The surface that this nanobody covered on its target, a DUF7344 domain-containing protein from Haladaptatus, was formed by two helical stretches, the neighbouring loops and a little strand, and it mixed hydrophobic side chains with acidic ones. Every structure and binding outcome here came from computation, and none was measured.

Here is the target: MDHGLPLSRSFDVLSHYRRRLVLYHLLETFDGAVHHDALAEIIVNETDGMEVTAETHDRAMTSLRHVHFPKLADAGLIESGREENTVRLRTLPTMVERLLDLSSDYEMGTPSRR

And here is the starting nanobody: QLQLVESGGGLVQPGGSLRLSCEASGFSIRINAMAWYRQAPGKQRELVAFIVGGGKTAYADSVKGRFTISRDNAKNTVYLQMNSLRPEDTAIYYCAKLDLSGGIPEADYWGKGTPVTVSS

Computed backbone of the complex, before any changes:
């Protein structure tokens, strides 16, 4: 069972904002699943000053497939590959859940000065 | 220790309103999917409404337009505002924490429930 992820592993897997974005958007679904292309578009849209083009989408997809999905899957936070081009959320260890709660409050709830 | 405590149930006339509260402890509702279910006598427990991380909501057809799920992250509390109540809304209402990892939302922890009676 996913009893816990060591603290250093939790910090490492959550150290990159793109991996946090993947997890936030999985948590925002009704079934815990998101298509790879949708995640690539989300990352492009969340990057300041970046336009959605075939080139920027392909770069985001490449980084997801080769860097971020493997790190998330190795930490046991997602599952990919059973259904083509879909990432699925796994039950998050308590430490990861608490860190995501804190980080999302800071970076997704940051007020625009109101 | 995870805990869900429902309150706000009671007796109300048809057409009336109630607001149910569910205070969570031991985990944060901000990033967790939370739901209200209800169970009328002799019937299976049914999903009424749920809210996911980020605040998107979904409702059973029978309550759409009359019930609103919401939350207050600072109080770690989920609400169900029930308007235009009908006798068929009579049930015990349960708050639940959902697990999405199985591809179908499943409650993995339940409150004890709060009874709602809409008098005919």
């Amino acid at each position: 069972m996913d009893h816990g992820l060591p603290l250093s592993r939790s910090f490492d897997v959550l150290s990159h904002y793109r991996r946090r974005l993947v997890l936030y958007h999985l948590l925002e679904t009704f079934d815990g699943a998101v298509h790879h292309d949708a995640l690539a578009e989300i990352i492009v849209n969340e990057t300041d000053g970046m336009e959605v083009t075939a080139e920027t989408h392909d770069r985001a997809m490449t980084s997801l497939r080769h860097v971020h999905f493997p790190k998330l899957a190795d930490a046991g936070l997602i599952e990919s590959g059973r259904e083509e081009n879909t990432v699925r959320l796994r039950t998050l260890p308590t430490m990861v859940e608490r860190l995501l709660d804190l980080s999302s409050d800071y970076e997704m709830g940051t007020p625009s000065r109101r | 220790q995870l805990q869900l405590v429902e309150s706000g149930g009671g007796l109300v006339q048809p057409g009336g309103s109630l607001r149910l509260s569910c205070e969570a402890s031991g985990f944060s509702i901000r990033i967790n999917a939370m739901a209200w279910y209800r169970q009328a006598p002799g019937k299976q427990r049914e999903l009424v409404a749920f809210i996911v991380g980020g605040g998107k909501t979904a409702y059973a057809d029978s309550v759409k337009g009359r019930f609103t799920i919401s939350r207050d992250n600072a109080k770690n509390t989920v609400y169900l505002q029930m308007n235009s109540l009908r006798p068929e809304d009579t049930a015990i209402y349960y708050c639940a924490k959902l697990d999405l990892s199985g591809g179908i939302p499943e409650a993995d922890y339940w409150g004890k429930g709060t009874p709602v009676t809409v008098s005919s």

We'll number each chain sequentially, without an antibody scheme. At the start, the binder's CDR1 lay on the target helix around Asp101, CDR2 gathered around target Phe30, and CDR3 reached target Arg90 and Thr91. Each variant made one swap in the working design, the best one so far.

## Position 58

We begin in CDR2 with p.Ala58Lys, where alanine rested against target Phe30. Against the target, the swap made for a far better predicted binder, and it entered the working design. Lysine met the same ring. Its longer chain may have covered more of it, but the contacts alone did not explain the gain.

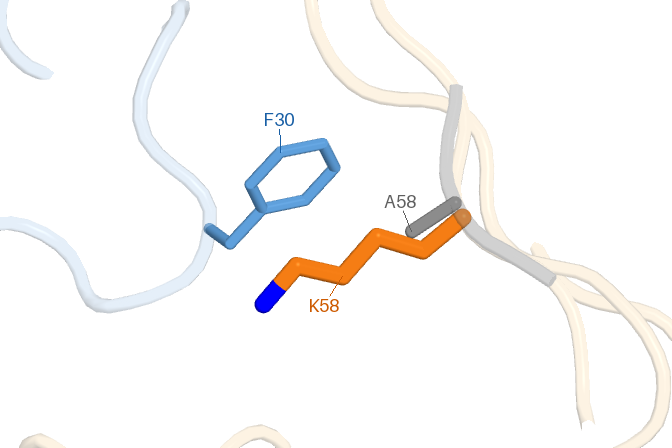
The p.Ala58Lys swap beside target Phe30, with the old side chain gray, the new one orange and the target blue. Only one of the repeated predictions is pictured each time, with dashes for its possible hydrogen bonds; the text follows the consensus of the predictions, so the two can differ.

## Position 104

In CDR3, p.Ile104Ser replaced an isoleucine with no lasting target contact. Under this swap, the modelled interface became neither stronger nor weaker, and isoleucine stayed. Serine found no steady partner either, which probably explained the indifference.

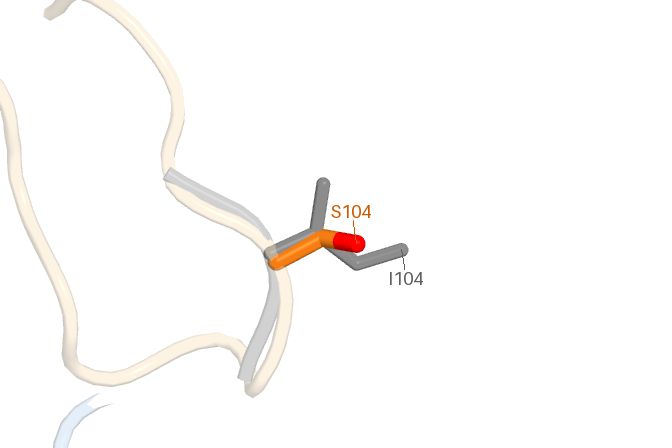
The p.Ile104Ser swap, with no target residue near enough to draw.

## Position 52

Back in CDR2, p.Val52Thr changed a valine nestled against target Glu28, Thr29 and Phe30. It left the binder's predicted hold far looser than the working design's. The variant could not be placed reliably on the target. Threonine is about valine's size, so the likely trouble was a hydroxyl where a methyl had been packed.

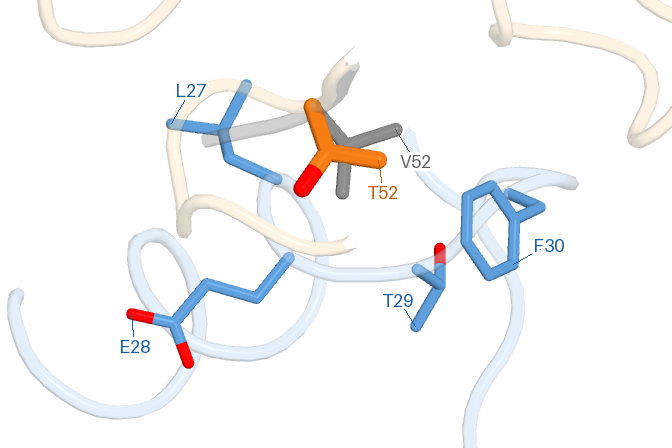
The p.Val52Thr variant laid onto the earlier pose, beside target Leu27, Glu28, Thr29 and Phe30.

## Position 52 again

With p.Val52Lys, the same valine on target Glu28, Thr29 and Phe30 gave way to a long, positive side chain. With lysine in place, predicted binding fell sharply, and valine was kept. No trustworthy arrangement emerged. Despite the acid nearby, both swaps suggested a site suited to something compact and nonpolar.

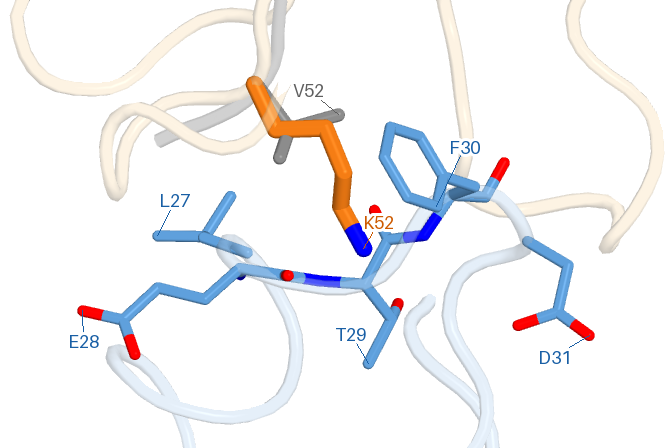
The p.Val52Lys variant superposed on the earlier pose, with target Leu27 through Asp31.

## Position 32

In CDR1, p.Asn32Lys replaced an asparagine that hydrogen-bonded to target Glu97. Due to this swap, the computed interaction was badly undermined, so asparagine remained. The modelled complex was too uncertain to read. You might have expected a salt bridge, but lysine was perhaps too long for a spot that a short amide fitted.

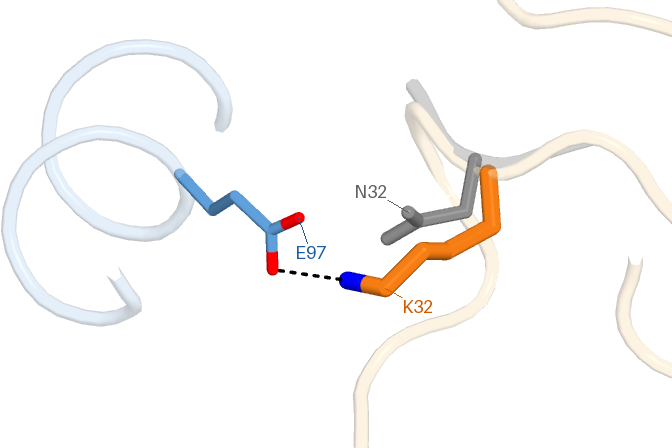
The p.Asn32Lys swap near target Glu97.

## Position 31

Next door, p.Ile31Lys altered an isoleucine lying among target Leu27, Glu97, Leu100 and Asp101. This made for a far worse predicted binder and was dropped. The variant had no dependable placement. Presumably, putting a charge against two leucines cost more than the neighbouring acids could repay.

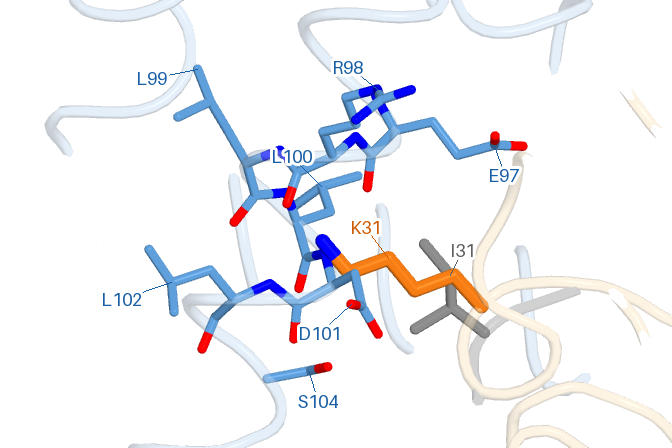
The p.Ile31Lys variant overlaid on the earlier pose, with target residues including Glu97, Leu100 and Asp101.

## Position 57

The CDR2 swap p.Thr57Val changed a threonine that only grazed target Phe30. Under it, the predicted interface kept about the same strength, and threonine stayed. Valine brushed the ring just as lightly, so this side chain probably contributed little.

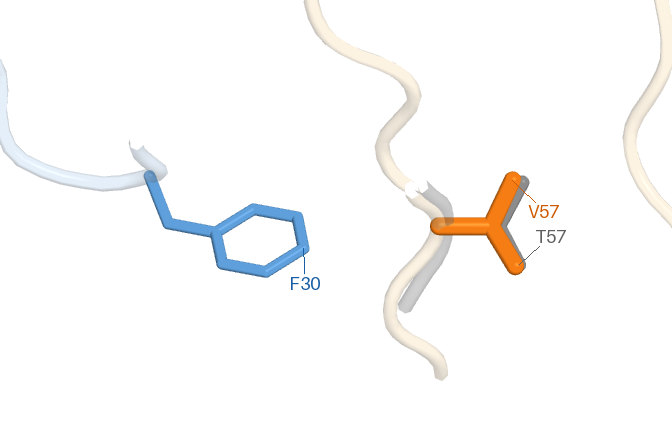
The p.Thr57Val swap near target Phe30.

## Position 53

Also in CDR2, p.Gly53Phe put a ring on a glycine whose backbone hydrogen-bonded to that of target Leu27. It left the predicted hold tighter, and phenylalanine joined Lys58 in the working design. The ring lay against target Tyr24, Leu27, Glu28, Ser104 and Met108, while binder Arg30 gained a hydrogen bond to the backbone of target Asp101. The ring likely filled a partly hydrophobic hollow between the helices.

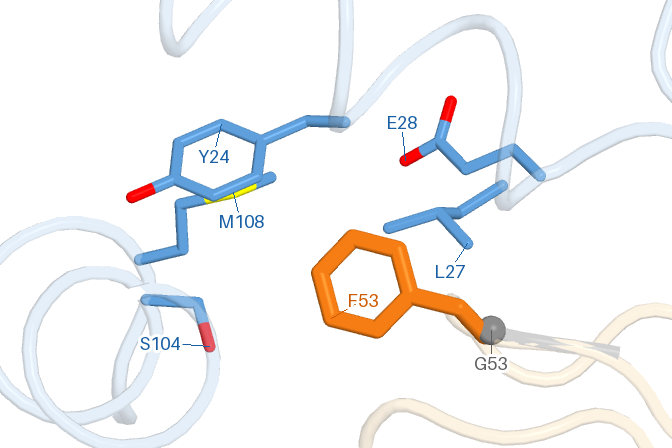
The p.Gly53Phe swap among target Tyr24, Leu27, Glu28, Ser104 and Met108.

## Position 54

Then p.Gly54Tyr put a ring on the adjacent glycine, which just skimmed target Glu28. With tyrosine in place, predicted binding fell steeply, and glycine was retained. No convincing pose was found. There may have been no room for the ring, or the loop may have needed glycine's flexibility to turn.

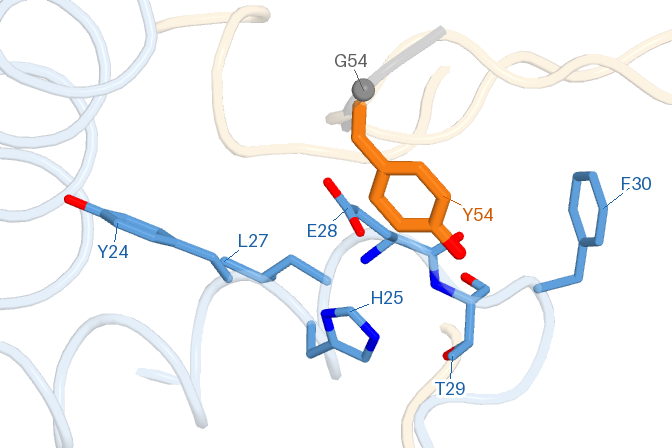
The p.Gly54Tyr variant laid onto the earlier pose, with target residues including Tyr24, Leu27 and Glu28.

## Position 58 again

The swap p.Lys58Asn shortened and neutralised the lysine leaning on target Phe30. The computed interaction was essentially undisturbed, and lysine stayed. Asparagine still met that ring, and binder Leu100 now touched it too. A positive charge at position 58 therefore seemed dispensable.

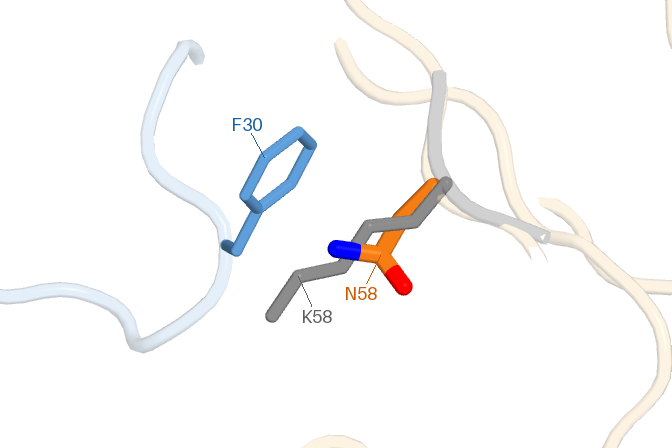
The p.Lys58Asn swap beside target Phe30.

## Position 53 again

Next, p.Phe53Arg replaced the ring seated among target Tyr24, Leu27, Glu28, Ser104 and Met108. It made for a far worse binder in the prediction and was set aside. Arginine still lay against the first three, forming a salt bridge with target Glu28 and a hydrogen bond to Ser104, and binder Lys97 paired with target Glu97. But the contact with target Met108 went, as did binder Arg30's bond to the target backbone. The new polar links apparently could not replace a well-buried aromatic ring.

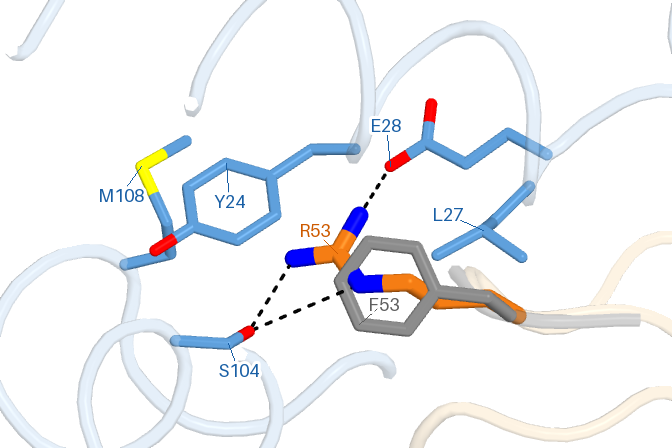
The p.Phe53Arg swap among target Tyr24, Leu27, Glu28, Ser104 and Met108.

## Position 31 again

In CDR1, p.Ile31Phe enlarged the isoleucine, which now touched target Leu27, Leu100 and Asp101. Under this swap, the modelled interface became much weaker, so isoleucine remained. Phenylalanine kept those partners, but binder Ser28 lost both its hydrogen bond and its packing with target Asp101. The bulkier ring may have nudged the loop off the helix.

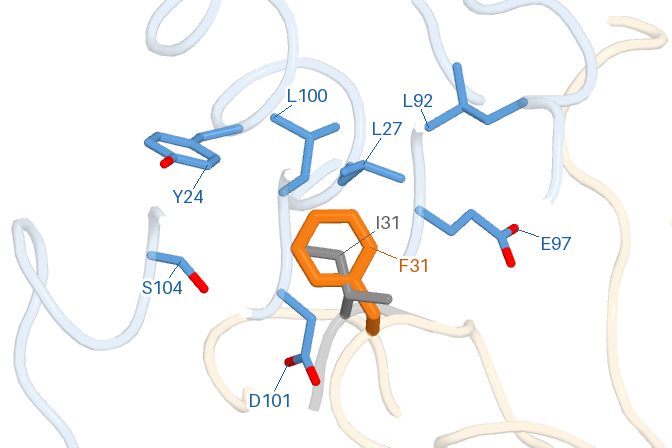
The p.Ile31Phe swap with target residues including Leu27, Leu100 and Asp101.

## Back to position 58

With p.Lys58Pro, the lysine against target Phe30 became proline. This left the expected hold far looser, and lysine was kept. Proline still touched the ring, so the contacts did not explain the loss. Its rigid backbone and missing amide hydrogen may have distorted this stretch of the binder.

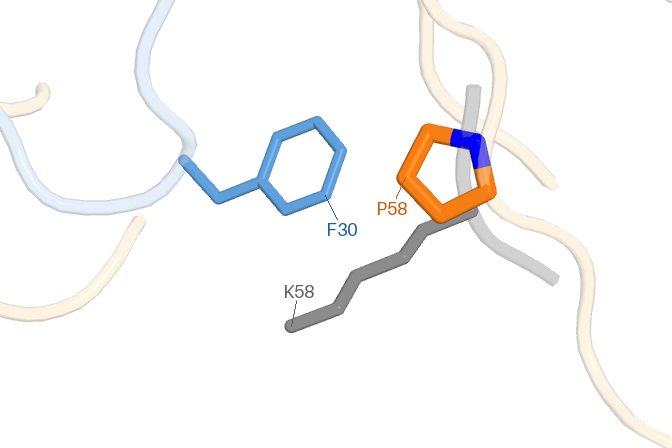
The p.Lys58Pro swap beside target Phe30.

## Position 50

The swap p.Phe50Leu removed a CDR2 ring that sat against target Phe30. With leucine in place, predicted binding stayed about level, and the working design was unchanged. Leucine kept the contact, suggesting that hydrophobic bulk mattered more here than aromaticity.

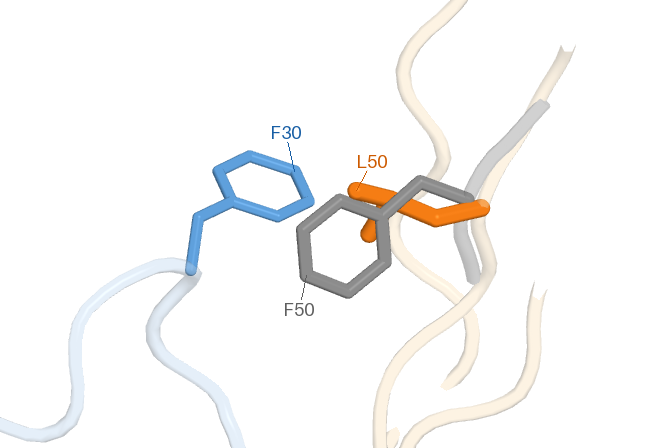
The p.Phe50Leu swap beside target Phe30.

## Back to position 53

Then p.Phe53Tyr added a hydroxyl to the ring touching target Tyr24, Leu27, Glu28, Ser104 and Met108. The predicted interaction was largely undisturbed, and phenylalanine stayed. Tyrosine kept all those partners except Met108, so the aromatic ring probably mattered more than that particular contact.

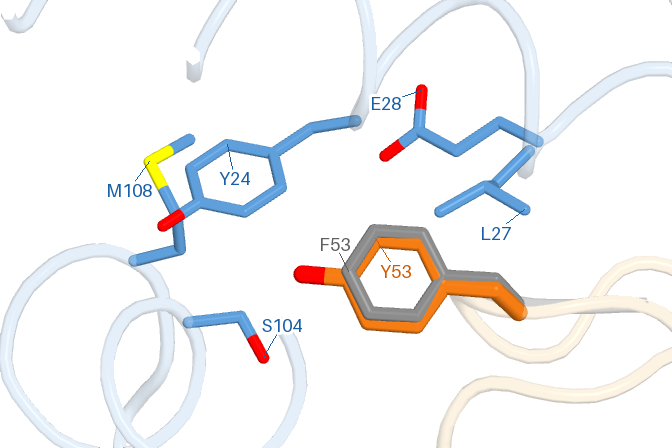
The p.Phe53Tyr swap among target Tyr24, Leu27, Glu28, Ser104 and Met108.

## Position 102

In CDR3, p.Gly102Asn changed a glycine that scarcely reached target Leu89. It made for a practically unchanged binder by prediction and was not adopted. Asparagine held no steady target contact, and binder Ser28 lost its packing against target Asp101, apparently at little cost.

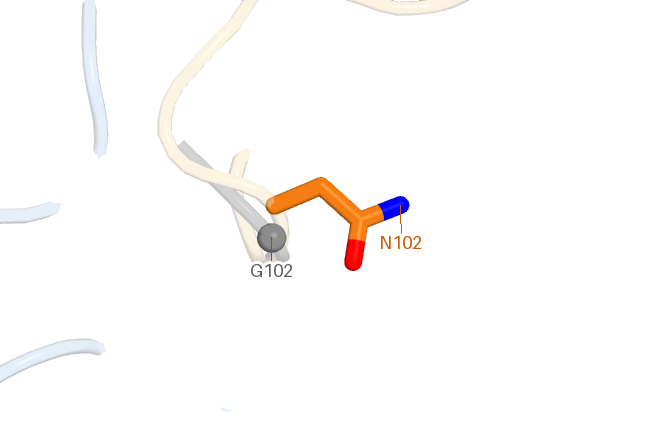
The p.Gly102Asn swap, with no target residue close enough to show.

## The overall picture

The best design carried p.Ala58Lys + p.Gly53Phe. It was predicted to bind far better than the starting nanobody, with a confidently modelled interface.

Here is its sequence: QLQLVESGGGLVQPGGSLRLSCEASGFSIRINAMAWYRQAPGKQRELVAFIVFGGKTKYADSVKGRFTISRDNAKNTVYLQMNSLRPEDTAIYYCAKLDLSGGIPEADYWGKGTPVTVSS

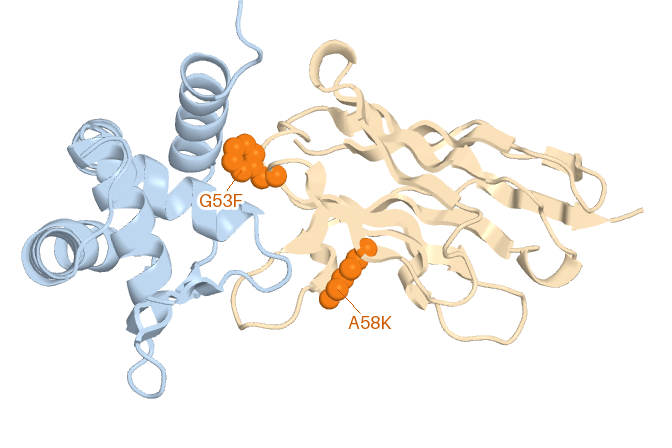
The whole final complex, with the target pale blue, the binder pale orange and the side chains from p.Ala58Lys + p.Gly53Phe as orange spheres.

So what did this target want? The predictions favored an aromatic ring, phenylalanine or tyrosine, at binder position 53 between the target's helices. Around target Phe30, they favored a compact nonpolar valine at binder position 52, phenylalanine or leucine at 50, and lysine or asparagine at 58. In CDR1, they preferred Ile31 against the target's leucines, with Asn32 beside it. Binder Ser28 and Arg30 bonded to target Asp101, binder Asp99 and Ser101 bonded to target Thr91, and binder Lys56 lay on target Phe30, though none of these was varied.

The swaps at binder positions 57, 102 and 104 made little difference. What the predictions disfavored was positive charge at binder positions 31, 32, 52 or 53, however inviting the nearby acids looked, along with a hydroxyl at 52, a large ring at 31 or 54, and proline at 58.